# A nanobody against a helical surface of a STAS/SEC14 domain

The surface covered by the binder consisted of helical segments and adjoining loops, where methionine, valine, isoleucine, alanine and leucine lay among lysines and other polar residues. It belonged to a STAS/SEC14 domain-containing protein from a Bacillota bacterium, and the binder was a nanobody (VHH) of 121 residues.

Target sequence: MEIKTLTHKGKELLYLDFSYGDMLDKKQEVLNLIEEAKSYIAKQAPNSLLTLTNVTGLRFSMELVNTIKDFSLHNQPYVKAAAIVGIAGIQKVAYDAVIKLTKRNIPLFPSVEEAMDWLVEQ

Starting nanobody: QVQLVESGGGLVQAGGSLRLSCAASGFTSSDYVVHWYRQAPGKEREWVAAIIDDDSNTHYADSVKGRFTISRDNAKNTVYLQMNSLKPEDTAVYYCNVLAEDEGGDIVEYWGQGTQVTVSS

Modelled complex:
Amino acid sequence: MEIKTLTHKGKELLYLDFSYGDMLDKKQEVLNLIEEAKSYIAKQAPNSLLTLTNVTGLRFSMELVNTIKDFSLHNQPYVKAAAIVGIAGIQKVAYDAVIKLTKRNIPLFPSVEEAMDWLVEQ
Amino acid sequence: QVQLVESGGGLVQAGGSLRLSCAASGFTSSDYVVHWYRQAPGKEREWVAAIIDDDSNTHYADSVKGRFTISRDNAKNTVYLQMNSLKPEDTAVYYCNVLAEDEGGDIVEYWGQGTQVTVSS
């Protein structure tokens, strides 16, 4: 799990890699990464970020729903466009719940490459 | 006060059907998400089904797909789980779980007390 910037087709993307994170047995590691991301994002210009979030293999906990909502609201003034990869199975239930409750819609992509291609056109 | 009351459990023979109800009260809107979970003796609680909106956005665990149907009646603030082709392996306490926004804007999780389903062979 990590946060890093990527360059794709001449544009900078913020990559939020939560892949194989574990809210059930290693909750604090996931929460620490979220706080690191919030701190980084808060230093950026308004409406400037292209963000890619990877949740492949993330073990979900219902405690995360409130944290995701808070994270989404925190980031909203800074994010020009956002994309998610790695939603499968039970994660889709959590994704749909968060979208319903926050009234945001962040598009899902089947791969990192497709998400990056879409993001650089925004 | 938010309250969840499950009902409709009972004893049924394998191959039979039951319909569970989750009556929700104390919510100020119908903008809440409902899950069904179940817990068999000696096992961890497992997720069964979810309804995100009305019947247009539903999800099922692989073990119940094609046999169970989740639905909701927003006018009655009630969610249903229609359980068909029941198997002894479906024997469990079934719990209603609701995710909703509170007055302060936080997402809160609510659990019912559960309703027993027993499927005899």

None of these binders was made or assayed; all structures and binding effects are predictions. Residues are numbered sequentially along each chain, without an antibody numbering scheme. Each mutant was built on and compared with the baseline, the best design up to that point. The first baseline, the starting nanobody, had no reliably modelled position on the target.

## 1. L99N

The predicted effect of L99N was weaker binding. The mutation replaced a hydrophobic CDR3 side chain with an amide of similar size. Neither design docked convincingly, so no contact could explain the difference.

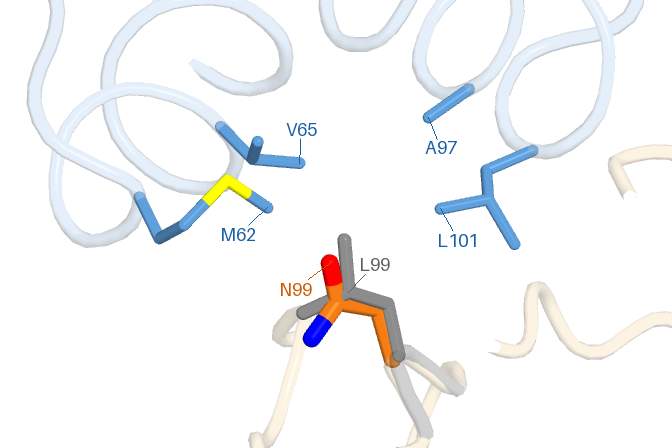
L99N near target M62, V65, A97 and L101, with the old side chain gray, the new one orange and target residues blue, as in the other close-ups. Only one of the repeated predictions is pictured each time, with dashes for its possible hydrogen bonds; a bond that most other predictions lack is treated as absent in the text.

## 2. I52S and A100L

In the I52S/A100L mutant, the modelled interaction was weakened. Hydrophobic bulk was removed from CDR2 and added to CDR3, but the binding geometry remained uncertain.

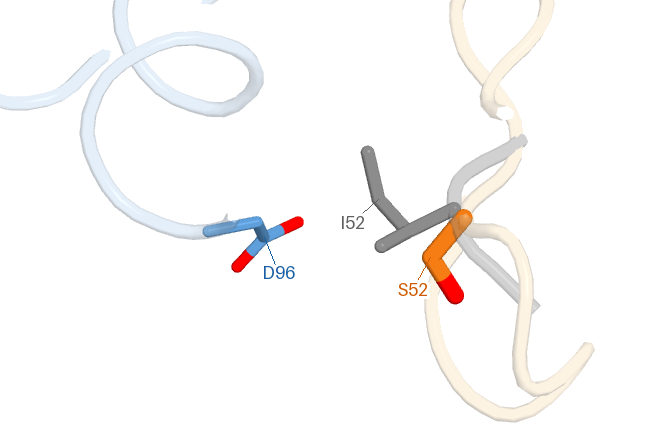
I52S near target D96, with the old binder laid onto the new pose.

## 3. I107R

After I107R, the predicted affinity was lower. A long, positively charged side chain replaced a branched hydrocarbon in CDR3, and no dependable interface emerged.

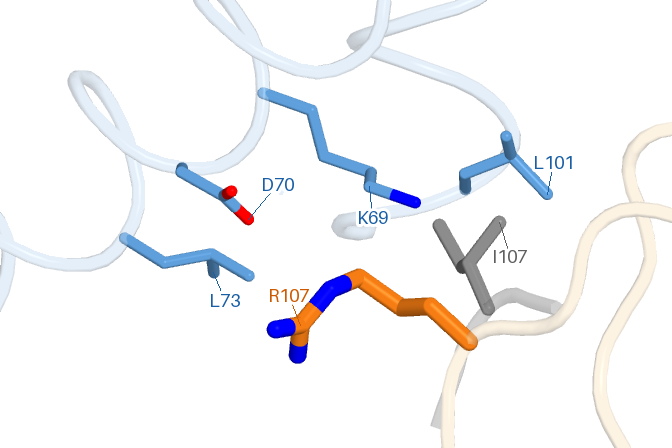
I107R near target K69, D70, L73 and L101, with the old binder laid onto the new pose.

## 4. D31G and D53N

The binder was modified through D31G and D53N, and its computed affinity fell. CDR1 and CDR2 each lost a negative charge, with no trustworthy complex to show why that might matter.

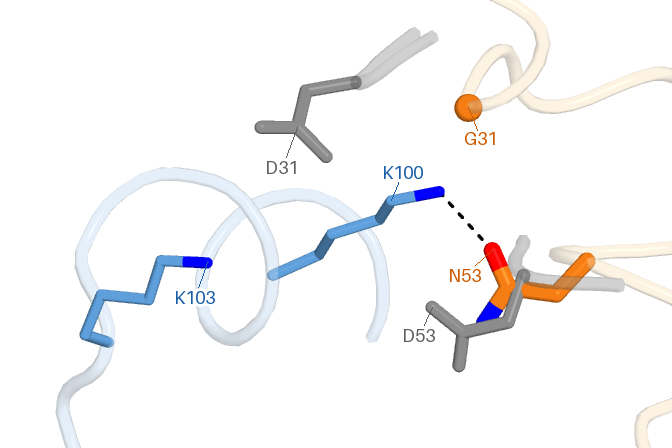
D31G and D53N near target K100 and K103.

## 5. I52F and G105Q

The expected effect of I52F with G105Q was weaker binding. CDR2 gained an aromatic ring and CDR3 lost a flexible glycine, yet the nanobody still found no definite placement.

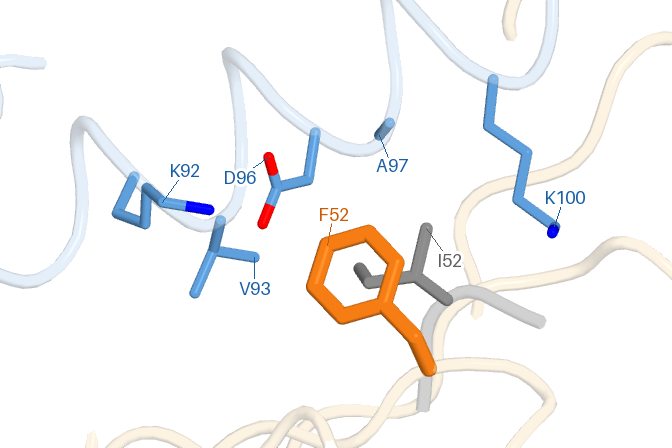
I52F near target K92, V93, D96, A97 and K100.

## 6. D31Q, V33S and H35Y

With D31Q, V33S and H35Y, the predicted interaction was weakened. This remodelling of CDR1 put an amide, a small alcohol and a phenol in place, again without a credible binding mode.

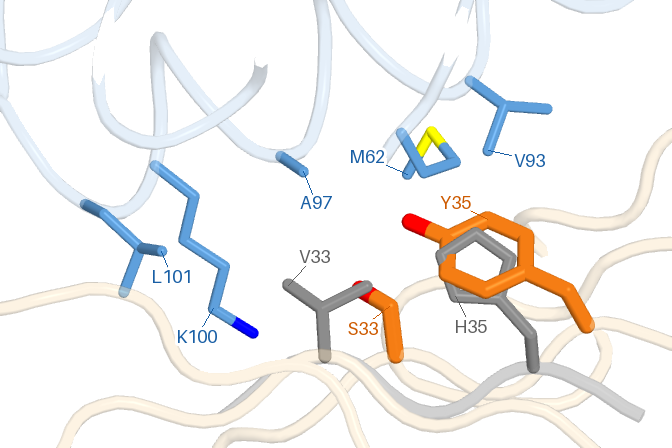
V33S and H35Y near target M62, V93, A97, K100 and L101.

## 7. V33M and D53F

After V33M and D53F, the modelled affinity was lower. Larger hydrophobic side chains in CDR1 and CDR2 left the docking unresolved. As with the preceding mutants, the starting nanobody remained the baseline.

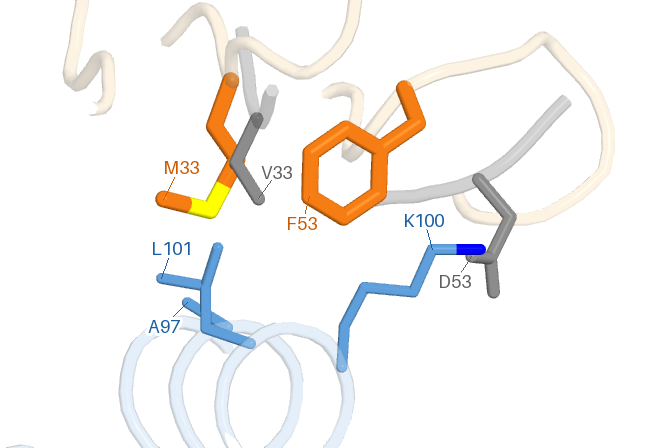
V33M and D53F near target A97, K100 and L101.

## 8. H35I

The binder was altered through H35I, and its predicted affinity rose. The complex now had a well-defined geometry, with I35 of CDR1 resting against target V93. Isoleucine probably suited this nonpolar neighbour better than histidine, whose ring nitrogens are costly to bury without hydrogen-bond partners. This mutant became the baseline.

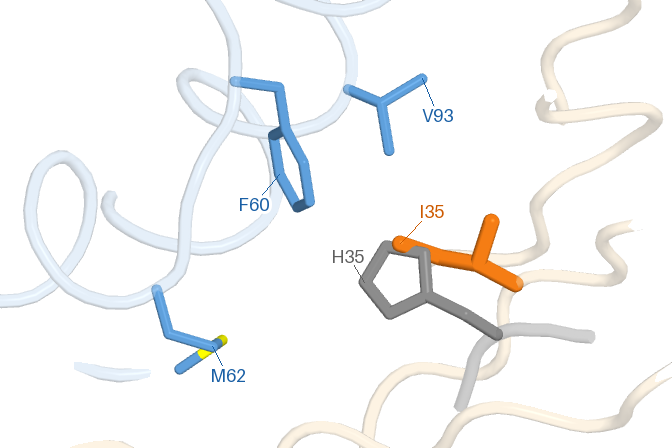
H35I near target F60, M62 and V93.

## 9. I35H and G105E

The predicted effect of I35H with G105E was weaker binding. In the baseline, I35 touched target V93 and the backbone of G105 in CDR3 hydrogen-bonded to target K69; the mutant had no reliable docking. The return of histidine could have been sufficient, so the role of the glutamate stayed unknown.

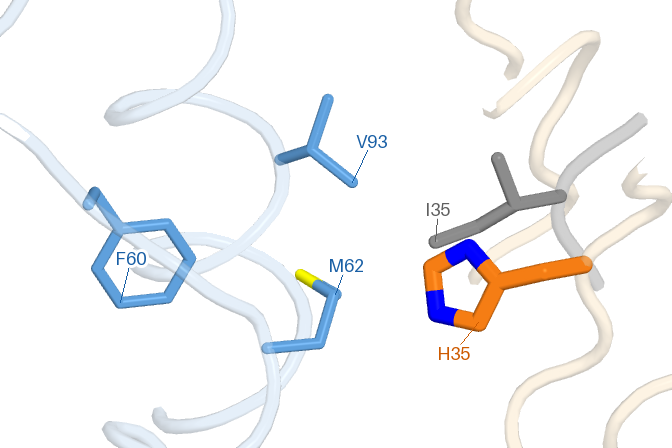
I35H near target F60, M62 and V93.

## 10. L99N

In the L99N mutant of the current baseline, the computed interaction was weakened. L99 had lain against target M62, and with asparagine the complex lost its definition. A polar amide was presumably a poor partner for methionine, consistent with this mutation's earlier result.

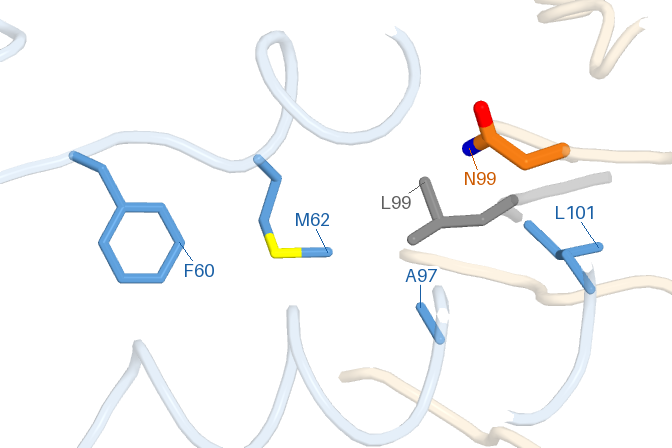
L99N near target F60, M62, A97 and L101.

## 11. D53N, H59F and G105N

After D53N, H59F and G105N, the predicted affinity was lower. In CDR2, D53 had formed a salt bridge with target K100, while H59 had touched target V93 and hydrogen-bonded to target D96. G105 had bonded to target K69. Asparagine lacks the charge for that bridge and phenylalanine cannot replace histidine's hydrogen bond, but the docking became too uncertain to apportion the loss.

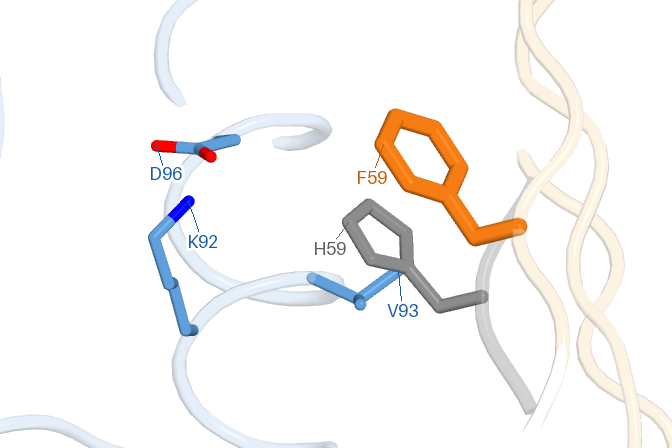
H59F near target K92, V93 and D96.

## 12. I107M and E109G

The binder was modified through I107M and E109G, and its predicted affinity rose sharply. In CDR3, M107 kept the isoleucine's contacts with target V65 and L101 and its backbone hydrogen bond to target N66, but gave up target M62 and K69. G109 made no lasting contact, whereas E109 had pressed against target M62.

Elsewhere, framework residues Y37 and W47 reached target I90 and G89, respectively, and binder D106 formed a salt bridge with target K69. Binder D31 lost its bridge to target K103, and binder V33 its packing on target A97 and L101. Flexible methionine, or removal of a charge beside target M62, may have let the nanobody settle better. Both mutations entered the baseline.

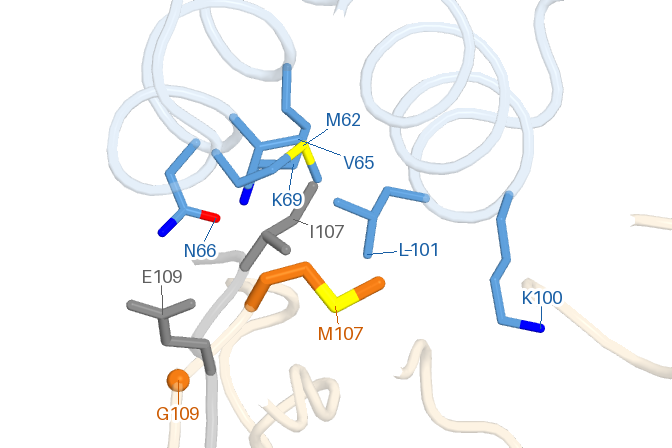
I107M and E109G near target M62, V65, N66, K69, K100 and L101.

## 13. G104D

The expected effect of G104D was much weaker binding. G104 in CDR3 had only grazed target K69, and aspartate found no stable partner. Binder V33 regained target A97, but binder Y37 left target I90 and binder D106 stopped packing on target N66. The local contacts did not explain so large a penalty; a shift of the loop was one possibility.

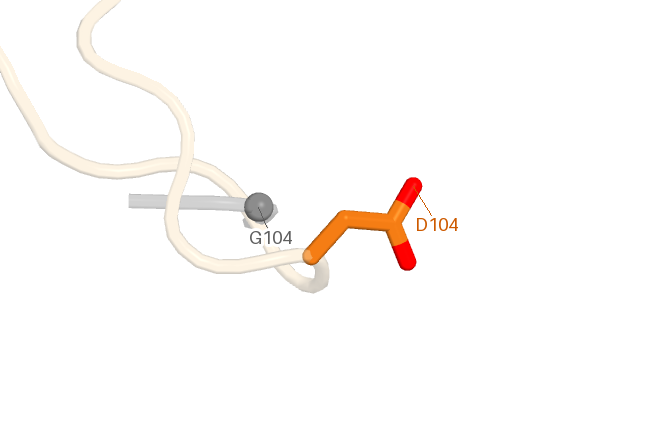
G104D, with no target residue close enough to be drawn.

## 14. D31W

In the D31W mutant, the modelled interaction was strengthened. A CDR1 salt bridge to target K100 gave way to tryptophan packing on target K100 and L101, and binder D53 also came to lie against that lysine. Lysine's long hydrocarbon stem can support an aromatic ring, which may have been worth more than an exposed ion pair. W31 joined the baseline.

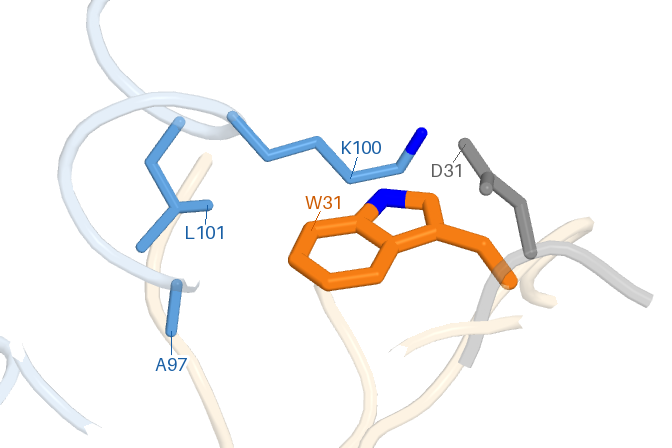
D31W near target A97, K100 and L101.

## 15. D53Q, E101L and G104D

After D53Q, E101L and G104D, the predicted affinity was higher. Q53 only brushed target K100, giving up the salt bridge, and D104 again had no steady partner. Position 101 in CDR3 still touched target L101, now with a better-matched hydrophobic side chain. Binder W31 withdrew from target K100 and L101, while binder Y32 packed on target A97 and L101 and hydrogen-bonded to the backbone of that alanine.

The leucine pairing and the tyrosine contacts were plausible sources of the gain, though no mutation could be credited individually. All three were carried forward, including G104D, which had been costly alone on an earlier baseline.

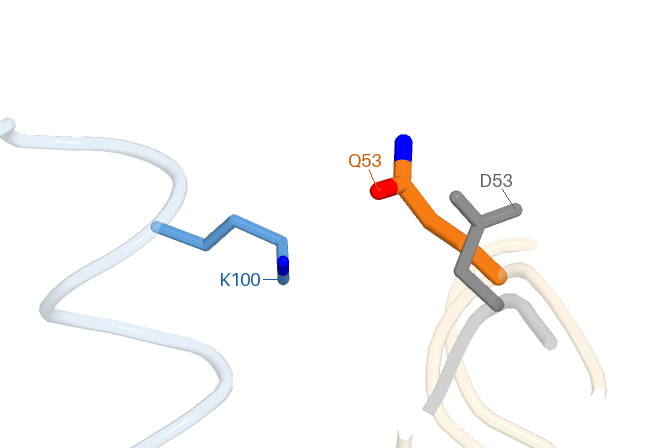
D53Q near target K100.

## 16. L101Y and G105V

The binder was altered through L101Y and G105V, and its computed affinity fell steeply. Y101 still touched target L101, but V105 lost the backbone hydrogen bond to target K69, against which binder D106 now packed. Binder Y32 lost its bond to target A97 and its contact with target L101. The larger ring may have displaced Y32, or the branched valine may have strained CDR3.

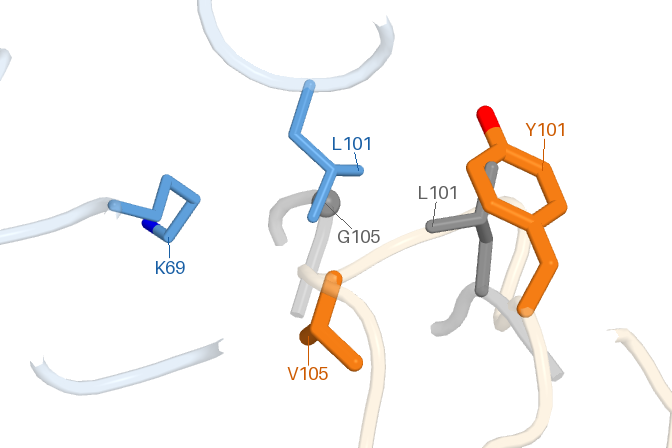
L101Y and G105V near target K69 and L101.

## 17. V33F

The predicted effect of V33F was much weaker binding. V33 in CDR1 had only skimmed target V93 and A97, whereas phenylalanine packed on target M62 and A97. Binder W31 returned to target K100 and L101, but binder Y32 lost its hydrogen bond and its packing on target A97 and L101. The ring apparently gained contact at the expense of a more valuable neighbour.

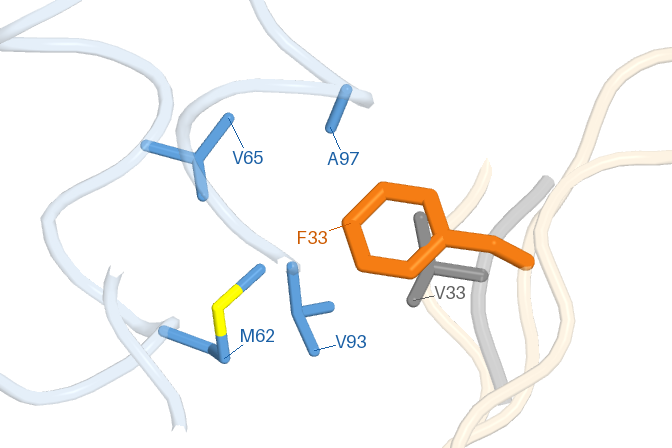
V33F near target M62, V65, V93 and A97.

## 18. I35Q, L101K and G105N

With I35Q, L101K and G105N, the modelled interaction was greatly weakened. I35, by now seated against target M62, gave way to a glutamine that only glanced off target M62, I90 and V93. Binder K101 still touched target L101, as did N105, which also kept the backbone bond to target K69. Polar groups on hydrophobic surface were the likeliest cause, although the mutations were not separated.

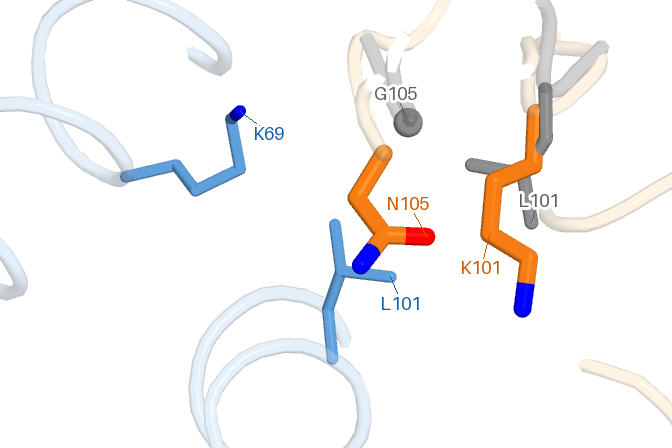
G105N and L101K near target K69 and L101.

## What the target favored

The best design was mutant 15, carrying D31W, H35I, D53Q, E101L, G104D, I107M and E109G. It had a confidently modelled interface and was predicted to bind far better than the starting nanobody.

Final nanobody: QVQLVESGGGLVQAGGSLRLSCAASGFTSSWYVVIWYRQAPGKEREWVAAIIQDDSNTHYADSVKGRFTISRDNAKNTVYLQMNSLKPEDTAVYYCNVLALDEDGDMVGYWGQGTQVTVSS

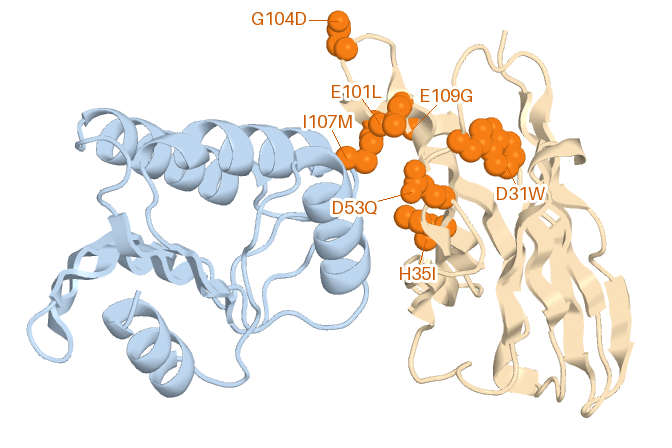
The whole final complex, with the target pale blue, the binder pale orange and side chains that differ from the start as orange spheres.

The predictions favored nonpolar side chains at the centre of the interface. Binder I35 met target M62, binder L101 and M107 met target L101, and M107 also covered target V65. Binder Y37, W47, A50 and I52 spread over the stretch containing target G89, I90, V93 and A97. Tyrosine at binder position 32 supplied both packing and a hydrogen bond to the backbone of target A97.

Matched polar groups completed the interface. Binder E44 and D106 formed salt bridges with target R59 and K69, respectively, and binder H59 hydrogen-bonded to target D96. The backbones of binder G105 and M107 bonded to target K69 and N66.

The predictions argued against histidine at binder position 35, asparagine at 99 and phenylalanine at 33. Less certainly, since they came only in combinations, they disfavored glutamine at 35, tyrosine or lysine at 101 and replacement of G105. Aspartate at 104 depended on its context. Overall, they favored moderately sized hydrophobic side chains on the target's nonpolar patches, without added bulk that dislodged binder Y32.